# Point mutations in a nanobody designed against a bacterial plasmid stabilization system protein

The target was a bacterial plasmid stabilization system protein.

Target sequence: MKVIFLKSFLSDIKKVKDKGLKSRIKKLILEIEAAKSLEEITGVKKMRGYSIAYRIRMGDYRLGLYKETDCVELARFLKRNDIYKVFPK

Starting nanobody sequence: QLQLVETGGGLVKPGGSLRLSCVVSGFTTRGYIMAWVRQAPGKELEWVSSIVLELDTPQYEDSVKGRFTISTDNAKNTLYLQMSSLKPEDTAVYYCARLNGDDIFADDNHWGQGTQVTVSS

Folding the sequences together gives this model.
Amino acid sequence: MKVIFLKSFLSDIKKVKDKGLKSRIKKLILEIEAAKSLEEITGVKKMRGYSIAYRIRMGDYRLGLYKETDCVELARFLKRNDIYKVFPK
Amino acid sequence: QLQLVETGGGLVKPGGSLRLSCVVSGFTTRGYIMAWVRQAPGKELEWVSSIVLELDTPQYEDSVKGRFTISTDNAKNTLYLQMSSLKPEDTAVYYCARLNGDDIFADDNHWGQGTQVTVSS
């Protein structure tokens, strides 16, 4: 699936200092690109009450994304306690 | 003063290779997408390749996958596009851009002047 990086996602990633965490994020992005559907991704859930919003679990972190017809838009990458305050909006 | 300066364009035969360079000055690339975007004569802008610098994640348009390689040299603040197996359809002006989000049409993007690549039999 084609991946689109939103401004908010880039802002969140800029704050990540841990090189190991960055490597895990990169691997997840490659997995999303290779996948035929989001349902193939371990830890994916559709957000209740939203038509196109999903999150993927990564340890204490969550990757918030939107599934469009032709792409996946990466929106947020925050800890589980923080992401649901700002995603989806 | 923010500047992006492309070099390395030229005339090459089909099957040939070129390496484009983009020297960035006057601003940070950290937390941005760096991209190569091309425009053939009379055509619209076409995204070619990009890299999310914080993640070192290259991406490629389908028609250039396996032929083009995007890379960076952070010490020189330089973005590269290694082009190989060039085809006449690759003929275009190639622009370096800094994107804040994956949208080449956004008004907060920064662009270089472009460098001409001509692939002629």

All structures and outcomes below were computed by a prediction model rather than measured, and real binding may differ.

## Step 1: Gly101Met

Gly101 (numbered sequentially along the chain), in the nanobody's CDR3 loop, lay lightly against target residues Phe5, Leu6, Lys7 and Leu10. Its mutation to methionine was predicted to destabilize the complex severely, so the starting design remained the parent, the best design so far. The model could not place the variant confidently on the target. Glycine has no side chain, and a long one probably found no room where the loop ran so close to the target.

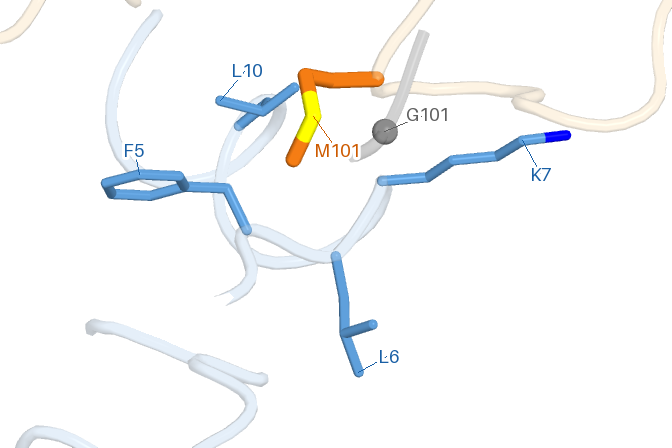
Gly101Met laid onto the parent's pose, with the old residue in gray, the new one in orange and target Phe5, Leu6, Lys7 and Leu10 in blue. These views use one predicted model apiece and draw its polar contacts as dashes; the description keeps to bonds found in a majority of the models.

## Step 2: Asp56Pro

Proline replaced Asp56 in CDR2, which had engaged target Lys26 through a salt bridge and a backbone hydrogen bond. By the model, the variant was far less likely to bind, and the parent was kept. No reliable binding arrangement emerged. Proline removed the negative charge and restricted the backbone, and either change could have unsettled the loop beside Lys26.

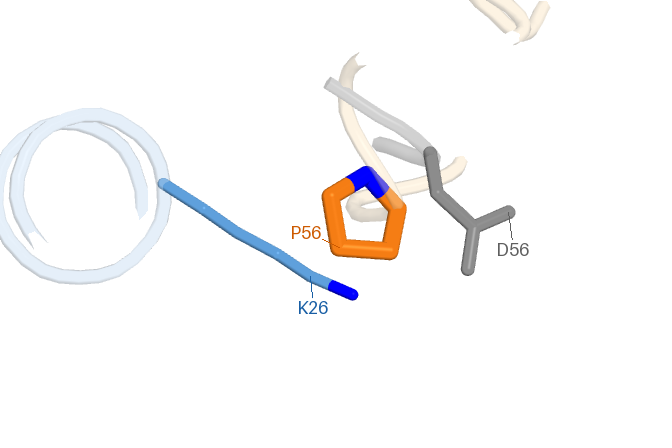
Asp56Pro superimposed on the parent's pose, beside target Lys26.

## Step 3: Gln59Tyr

Gln59 in CDR2 rested on target Phe5 and formed hydrogen bonds with target Glu33 and the backbone of Val3. Tyrosine here was predicted to improve binding, and the variant became the parent.

Tyr59 kept the Phe5 contact and the hydrogen bond to Glu33, and it also packed against Glu33. The bond to Val3 disappeared, as did the contacts of nanobody Leu55 with target Phe9 and Lys22 and the backbone bond from Asp56 to target Lys26. The broad, rigid ring, with a hydroxyl still able to bond to the glutamate, apparently outweighed these losses.

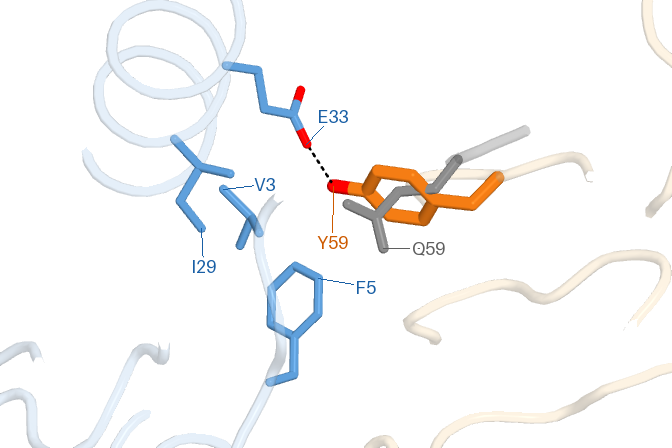
Gln59Tyr with target Val3, Phe5, Ile29 and Glu33.

## Step 4: Asp102Ser

Asp102 in CDR3 packed against the target's strand residues Ile4 and Phe5 and hydrogen-bonded to the Phe5 backbone, including through its own main chain. Mutation to serine was predicted to strengthen binding and was carried forward. Ser102 preserved the hydrogen bonding and the Ile4 contact but no longer packed against Phe5. With no contact gained, the reason was unclear, though a small, neutral polar group may be easier than a carboxylate to bury beside hydrophobic residues.

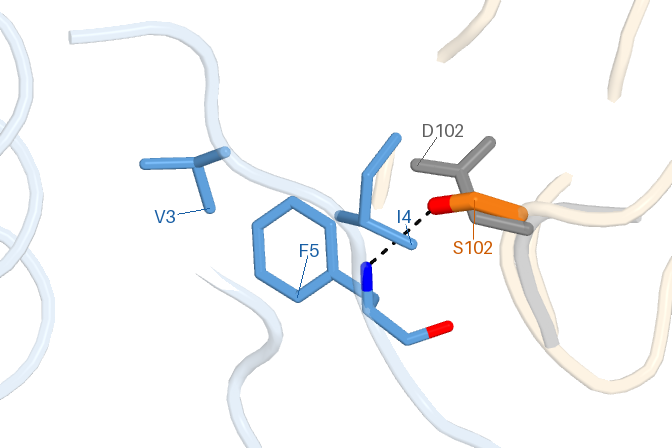
Asp102Ser alongside target Val3, Ile4 and Phe5.

## Step 5: Gly101Met

Methionine was tried again at position 101, now in a parent carrying Tyr59 and Ser102, where the glycine still grazed target Phe5, Leu6, Lys7 and Leu10. The mutation was predicted to impair binding greatly and was dropped. Again the model found no convincing placement, suggesting that the smaller neighbor at position 102 had opened no extra room.

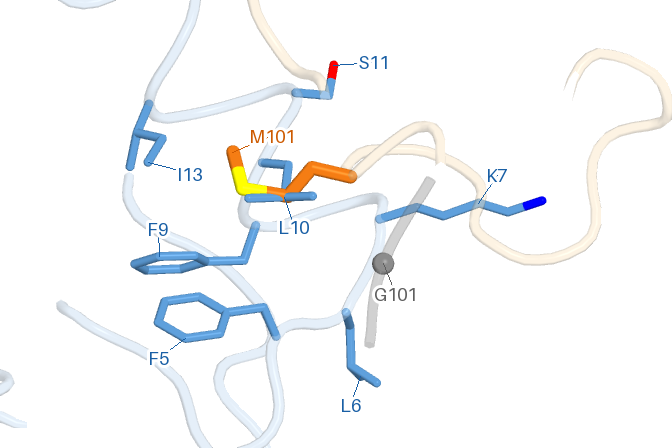
Gly101Met overlaid on the parent's pose, among target residues including Phe5, Leu6, Lys7 and Leu10.

## Step 6: Ser102Gly

Ser102, which touched target Ile4 and bonded to the backbone of Phe5, was changed to glycine. This was predicted to diminish binding sharply, so serine stayed. The complex could not be modeled with confidence. Although glycine can make main-chain hydrogen bonds, it offers no side chain for packing or bonding, and a second glycine next to Gly101 may have left the loop too flexible to pair with the target strand.

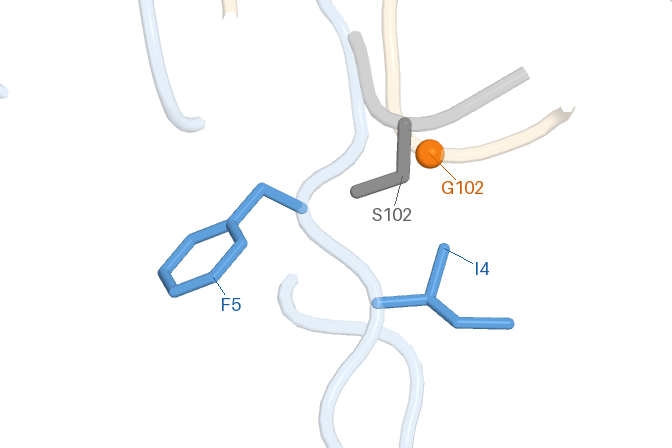
Ser102Gly next to target Ile4 and Phe5.

## Step 7: Asp56Gly

In this parent, Asp56 contacted target Lys26 through a backbone hydrogen bond. Replacing it with glycine was predicted to weaken binding substantially, and the parent was unchanged. Gly56 lacked the bond and only brushed Lys26. Since both rigid proline and flexible glycine fared poorly, aspartate probably supported a particular loop shape, and its charge may also have suited the nearby lysine.

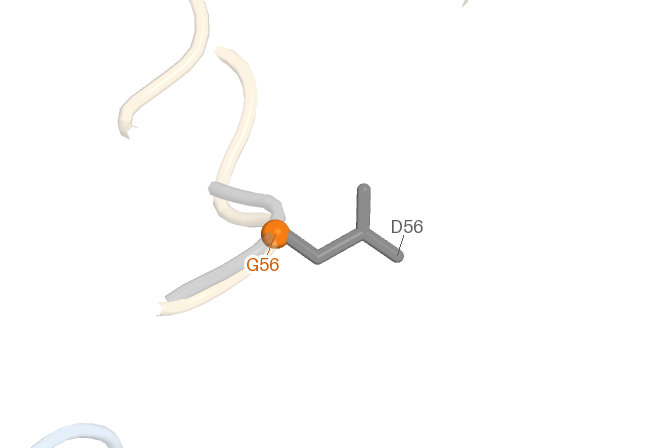
Asp56Gly, with no target residue near enough to be drawn.

## Step 8: Asp108Glu

Asp108 in CDR3, which formed a salt bridge with target Lys7, was lengthened to glutamate. Predicted binding was essentially unchanged, and aspartate was retained. Glu108 made the same salt bridge, presumably because the flexible lysine could reach a carboxylate on either length of side chain.

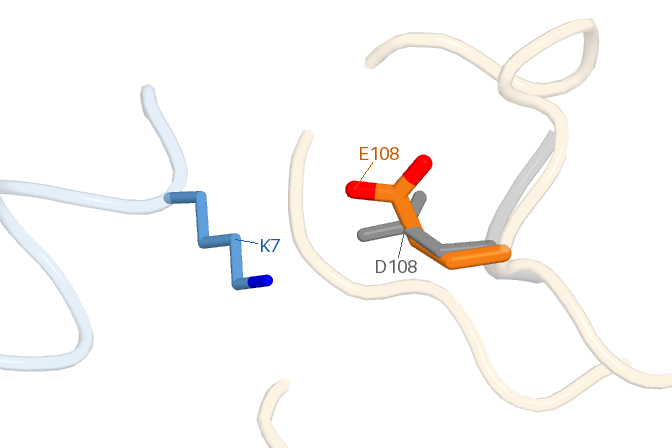
Asp108Glu with target Lys7.

## Step 9: Gly101Thr

Threonine was placed at Gly101, where CDR3 skimmed target Phe5, Leu6, Lys7 and Leu10. The model rated this variant much less likely to bind, and it was set aside. Its position on the target was uncertain. Threonine is shorter and more polar than methionine, so the shared result pointed to a need for minimal size, or for a backbone conformation that glycine adopts most easily.

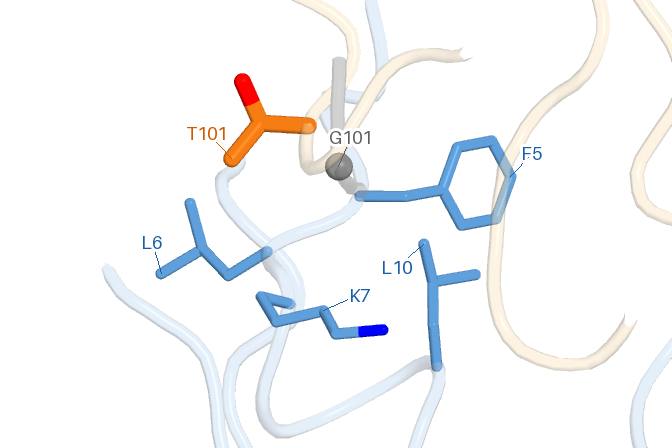
Gly101Thr with target Phe5, Leu6, Lys7 and Leu10.

## Step 10: Ile33Trp

Ile33 in CDR1 sat against the hydrophobic target residues Phe5 and Leu10. Tryptophan in its place was predicted to destabilize the complex strongly, leaving the parent as it was. The model gave no dependable structure for the pair. Both side chains are hydrophobic, so the likely problem was the bulk of the indole ring in a space that isoleucine already filled.

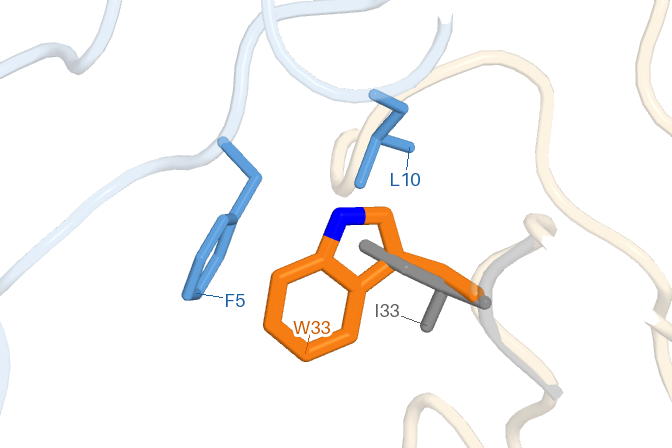
Ile33Trp laid onto the parent's pose, with target Phe5 and Leu10.

## Step 11: Asn100Arg

Arginine replaced Asn100, a CDR3 residue lying against target Lys7. The mutation was predicted to impair binding and was not kept. Arg100 still packed against Lys7, so the contacts alone did not explain the result. One possibility was that a positive charge was unfavorable so close to the lysine.

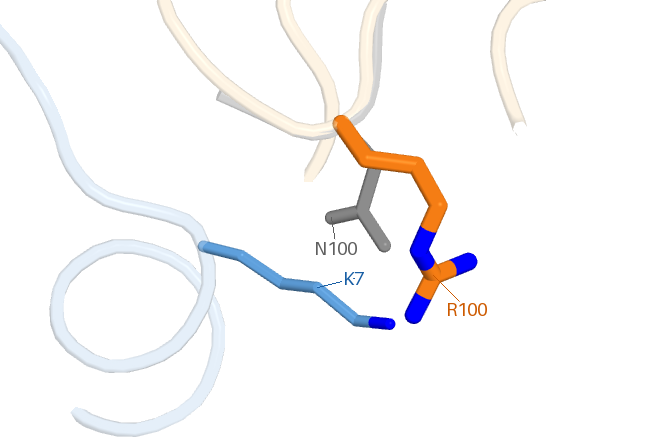
Asn100Arg beside target Lys7.

## Step 12: Gly31Gln

Gly31 in CDR1 made only glancing contact with Leu10 and Lys14 on a target helix. Glutamine at this position was predicted to diminish binding greatly, and glycine was retained. Gln31 packed against Lys14 but no longer touched Leu10. The added packing may have come at the cost of the loop's shape or its close approach to the helix.

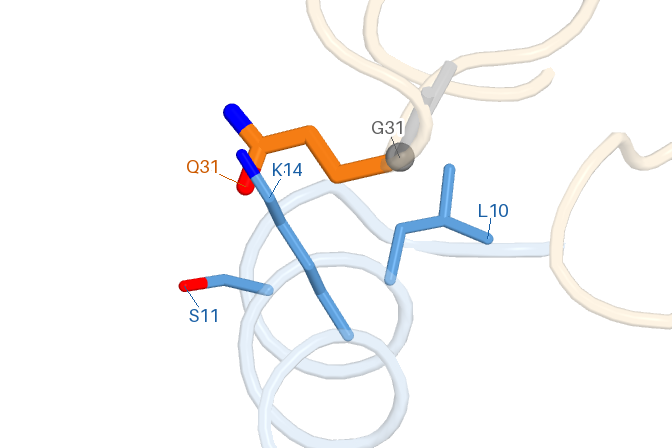
Gly31Gln with target Leu10, Ser11 and Lys14.

## Step 13: Gly31Ile

The same glycine, just within reach of target Leu10 and Lys14, was next changed to isoleucine. This was predicted to weaken binding, though less severely than glutamine, and the parent stood. Ile31 made no consistent contact with the target, while nanobody Glu54 gained a salt bridge with target Lys14. With both a polar and a hydrophobic replacement disfavored, glycine's small size or backbone freedom seemed to be what mattered.

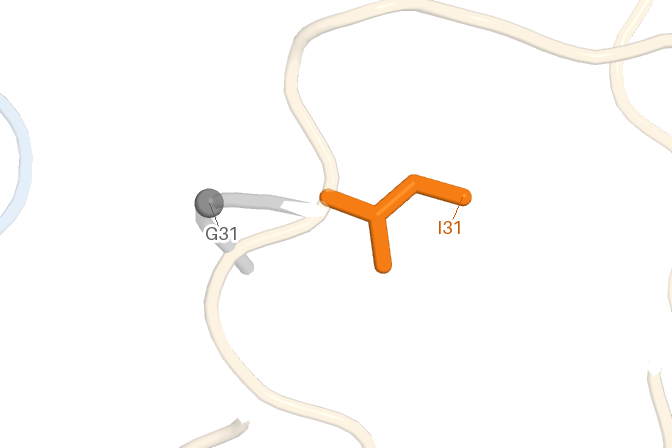
Gly31Ile with the parent laid onto the variant's pose and no target residue close enough to be drawn.

## Step 14: Leu55Arg

Leu55 in CDR2 packed against target Ile13 and made a backbone hydrogen bond to target Lys26. With arginine there, the nanobody was far less likely to bind according to the model, so leucine remained. No well-defined complex was obtained. The mutation probably forced a charged group onto a hydrophobic surface, where target Lys22 and Lys26 could also have repelled it.

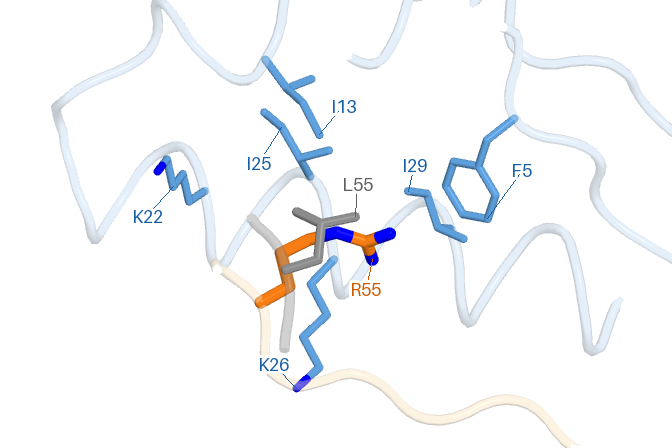
Leu55Arg superimposed on the parent's pose, with target Phe5, Ile13, Lys22, Ile25, Lys26 and Ile29.

## Step 15: Thr57Leu

Thr57 in CDR2, which had only marginal contact with target Lys26, was mutated to leucine. The change was predicted to boost binding greatly, and this variant became the parent.

Leu57 packed against Lys26, Ile29 and Leu30 along a target helix, and nanobody Leu55 regained its contact with target Lys22. The longer, nonpolar side chain probably covered a hydrophobic patch that threonine could hardly reach, formed by Ile29, Leu30 and the hydrocarbon portion of Lys26.

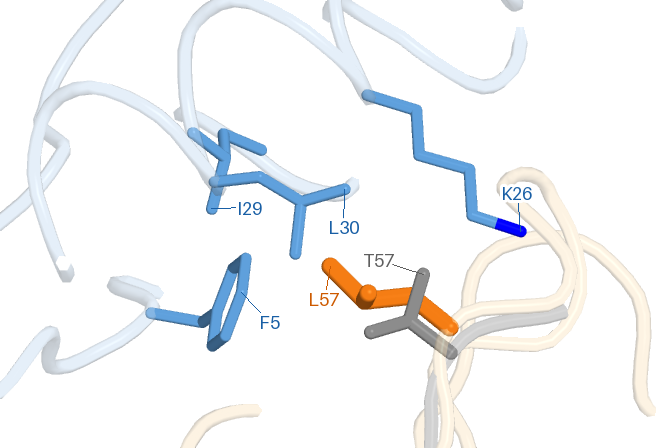
Thr57Leu with target Phe5, Lys26, Ile29 and Leu30.

## Step 16: Gly101Leu

Leucine was substituted for Gly101, which in the new parent lightly touched target Phe5, Lys7 and Leu10. The mutation was predicted to destabilize the complex severely and was rejected. Leu101 packed against target Leu6, but the main-chain hydrogen bond between Ser102 and target Phe5 was lost, along with the bond from nanobody Arg30 to the backbone of target Lys14. In keeping with the methionine and threonine results, a side chain here appeared to displace the loop from the target strand.

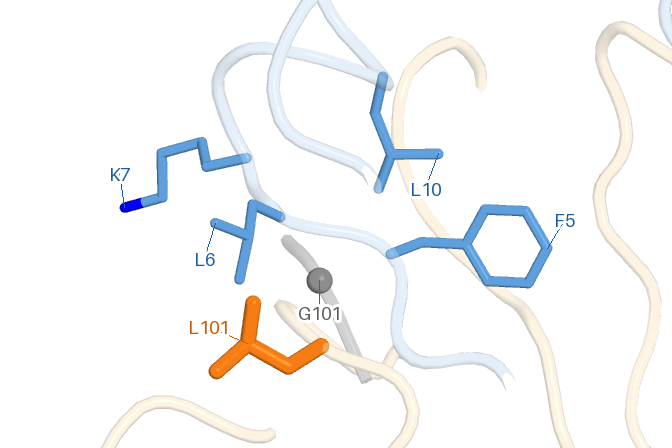
Gly101Leu with target Phe5, Leu6, Lys7 and Leu10.

## The best design

The best design combined Thr57Leu, Gln59Tyr and Asp102Ser. By the model, it was far more likely to bind than the starting nanobody, and its interface was predicted with confidence.

Final sequence: QLQLVETGGGLVKPGGSLRLSCVVSGFTTRGYIMAWVRQAPGKELEWVSSIVLELDLPYYEDSVKGRFTISTDNAKNTLYLQMSSLKPEDTAVYYCARLNGSDIFADDNHWGQGTQVTVSS

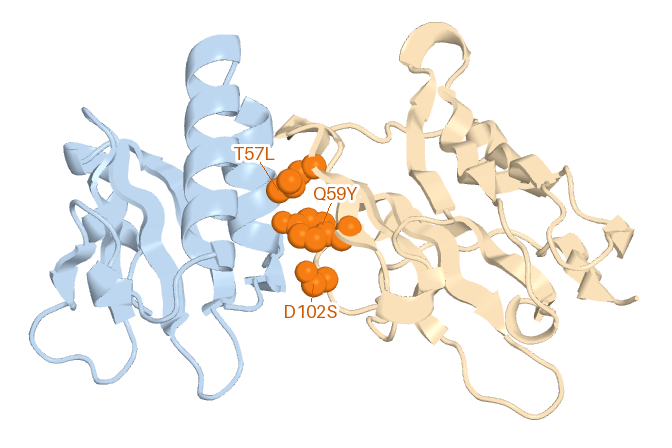
The whole final complex, with the target in pale blue, the nanobody in pale orange and the side chains that differ from the start as orange spheres.

## What the predictions favored against this target

The predictions favored medium-sized hydrophobic side chains over the target's nonpolar surface. Nanobody Leu57 covered target Lys26, Ile29 and Leu30, while Leu55 lay against target Ile13, Lys22 and Ile25. Ile33 met target Phe5 and Leu10, and Val52, which was not varied, also touched Phe5. At position 59, tyrosine was preferred to glutamine, combining aromatic packing with a hydrogen bond to target Glu33.

Along the target strand, the model favored close backbone pairing with Phe5, with glycine at nanobody position 101 and a small, neutral serine at 102. It also preferred glycine at 31 and aspartate at 56. Either acidic residue served at 108, opposite target Lys7. Nanobody Glu54 formed a salt bridge with target Lys22, and Arg30 bonded to the backbone of target Lys14, but neither position was tested by mutation.

The changes to avoid, by these predictions, were adding side chains at Gly31 or Gly101, placing a bulky ring at 33, introducing positive charge at 55 or 100 near the target's lysines, and altering backbone flexibility with proline at 56 or glycine at 56 or 102.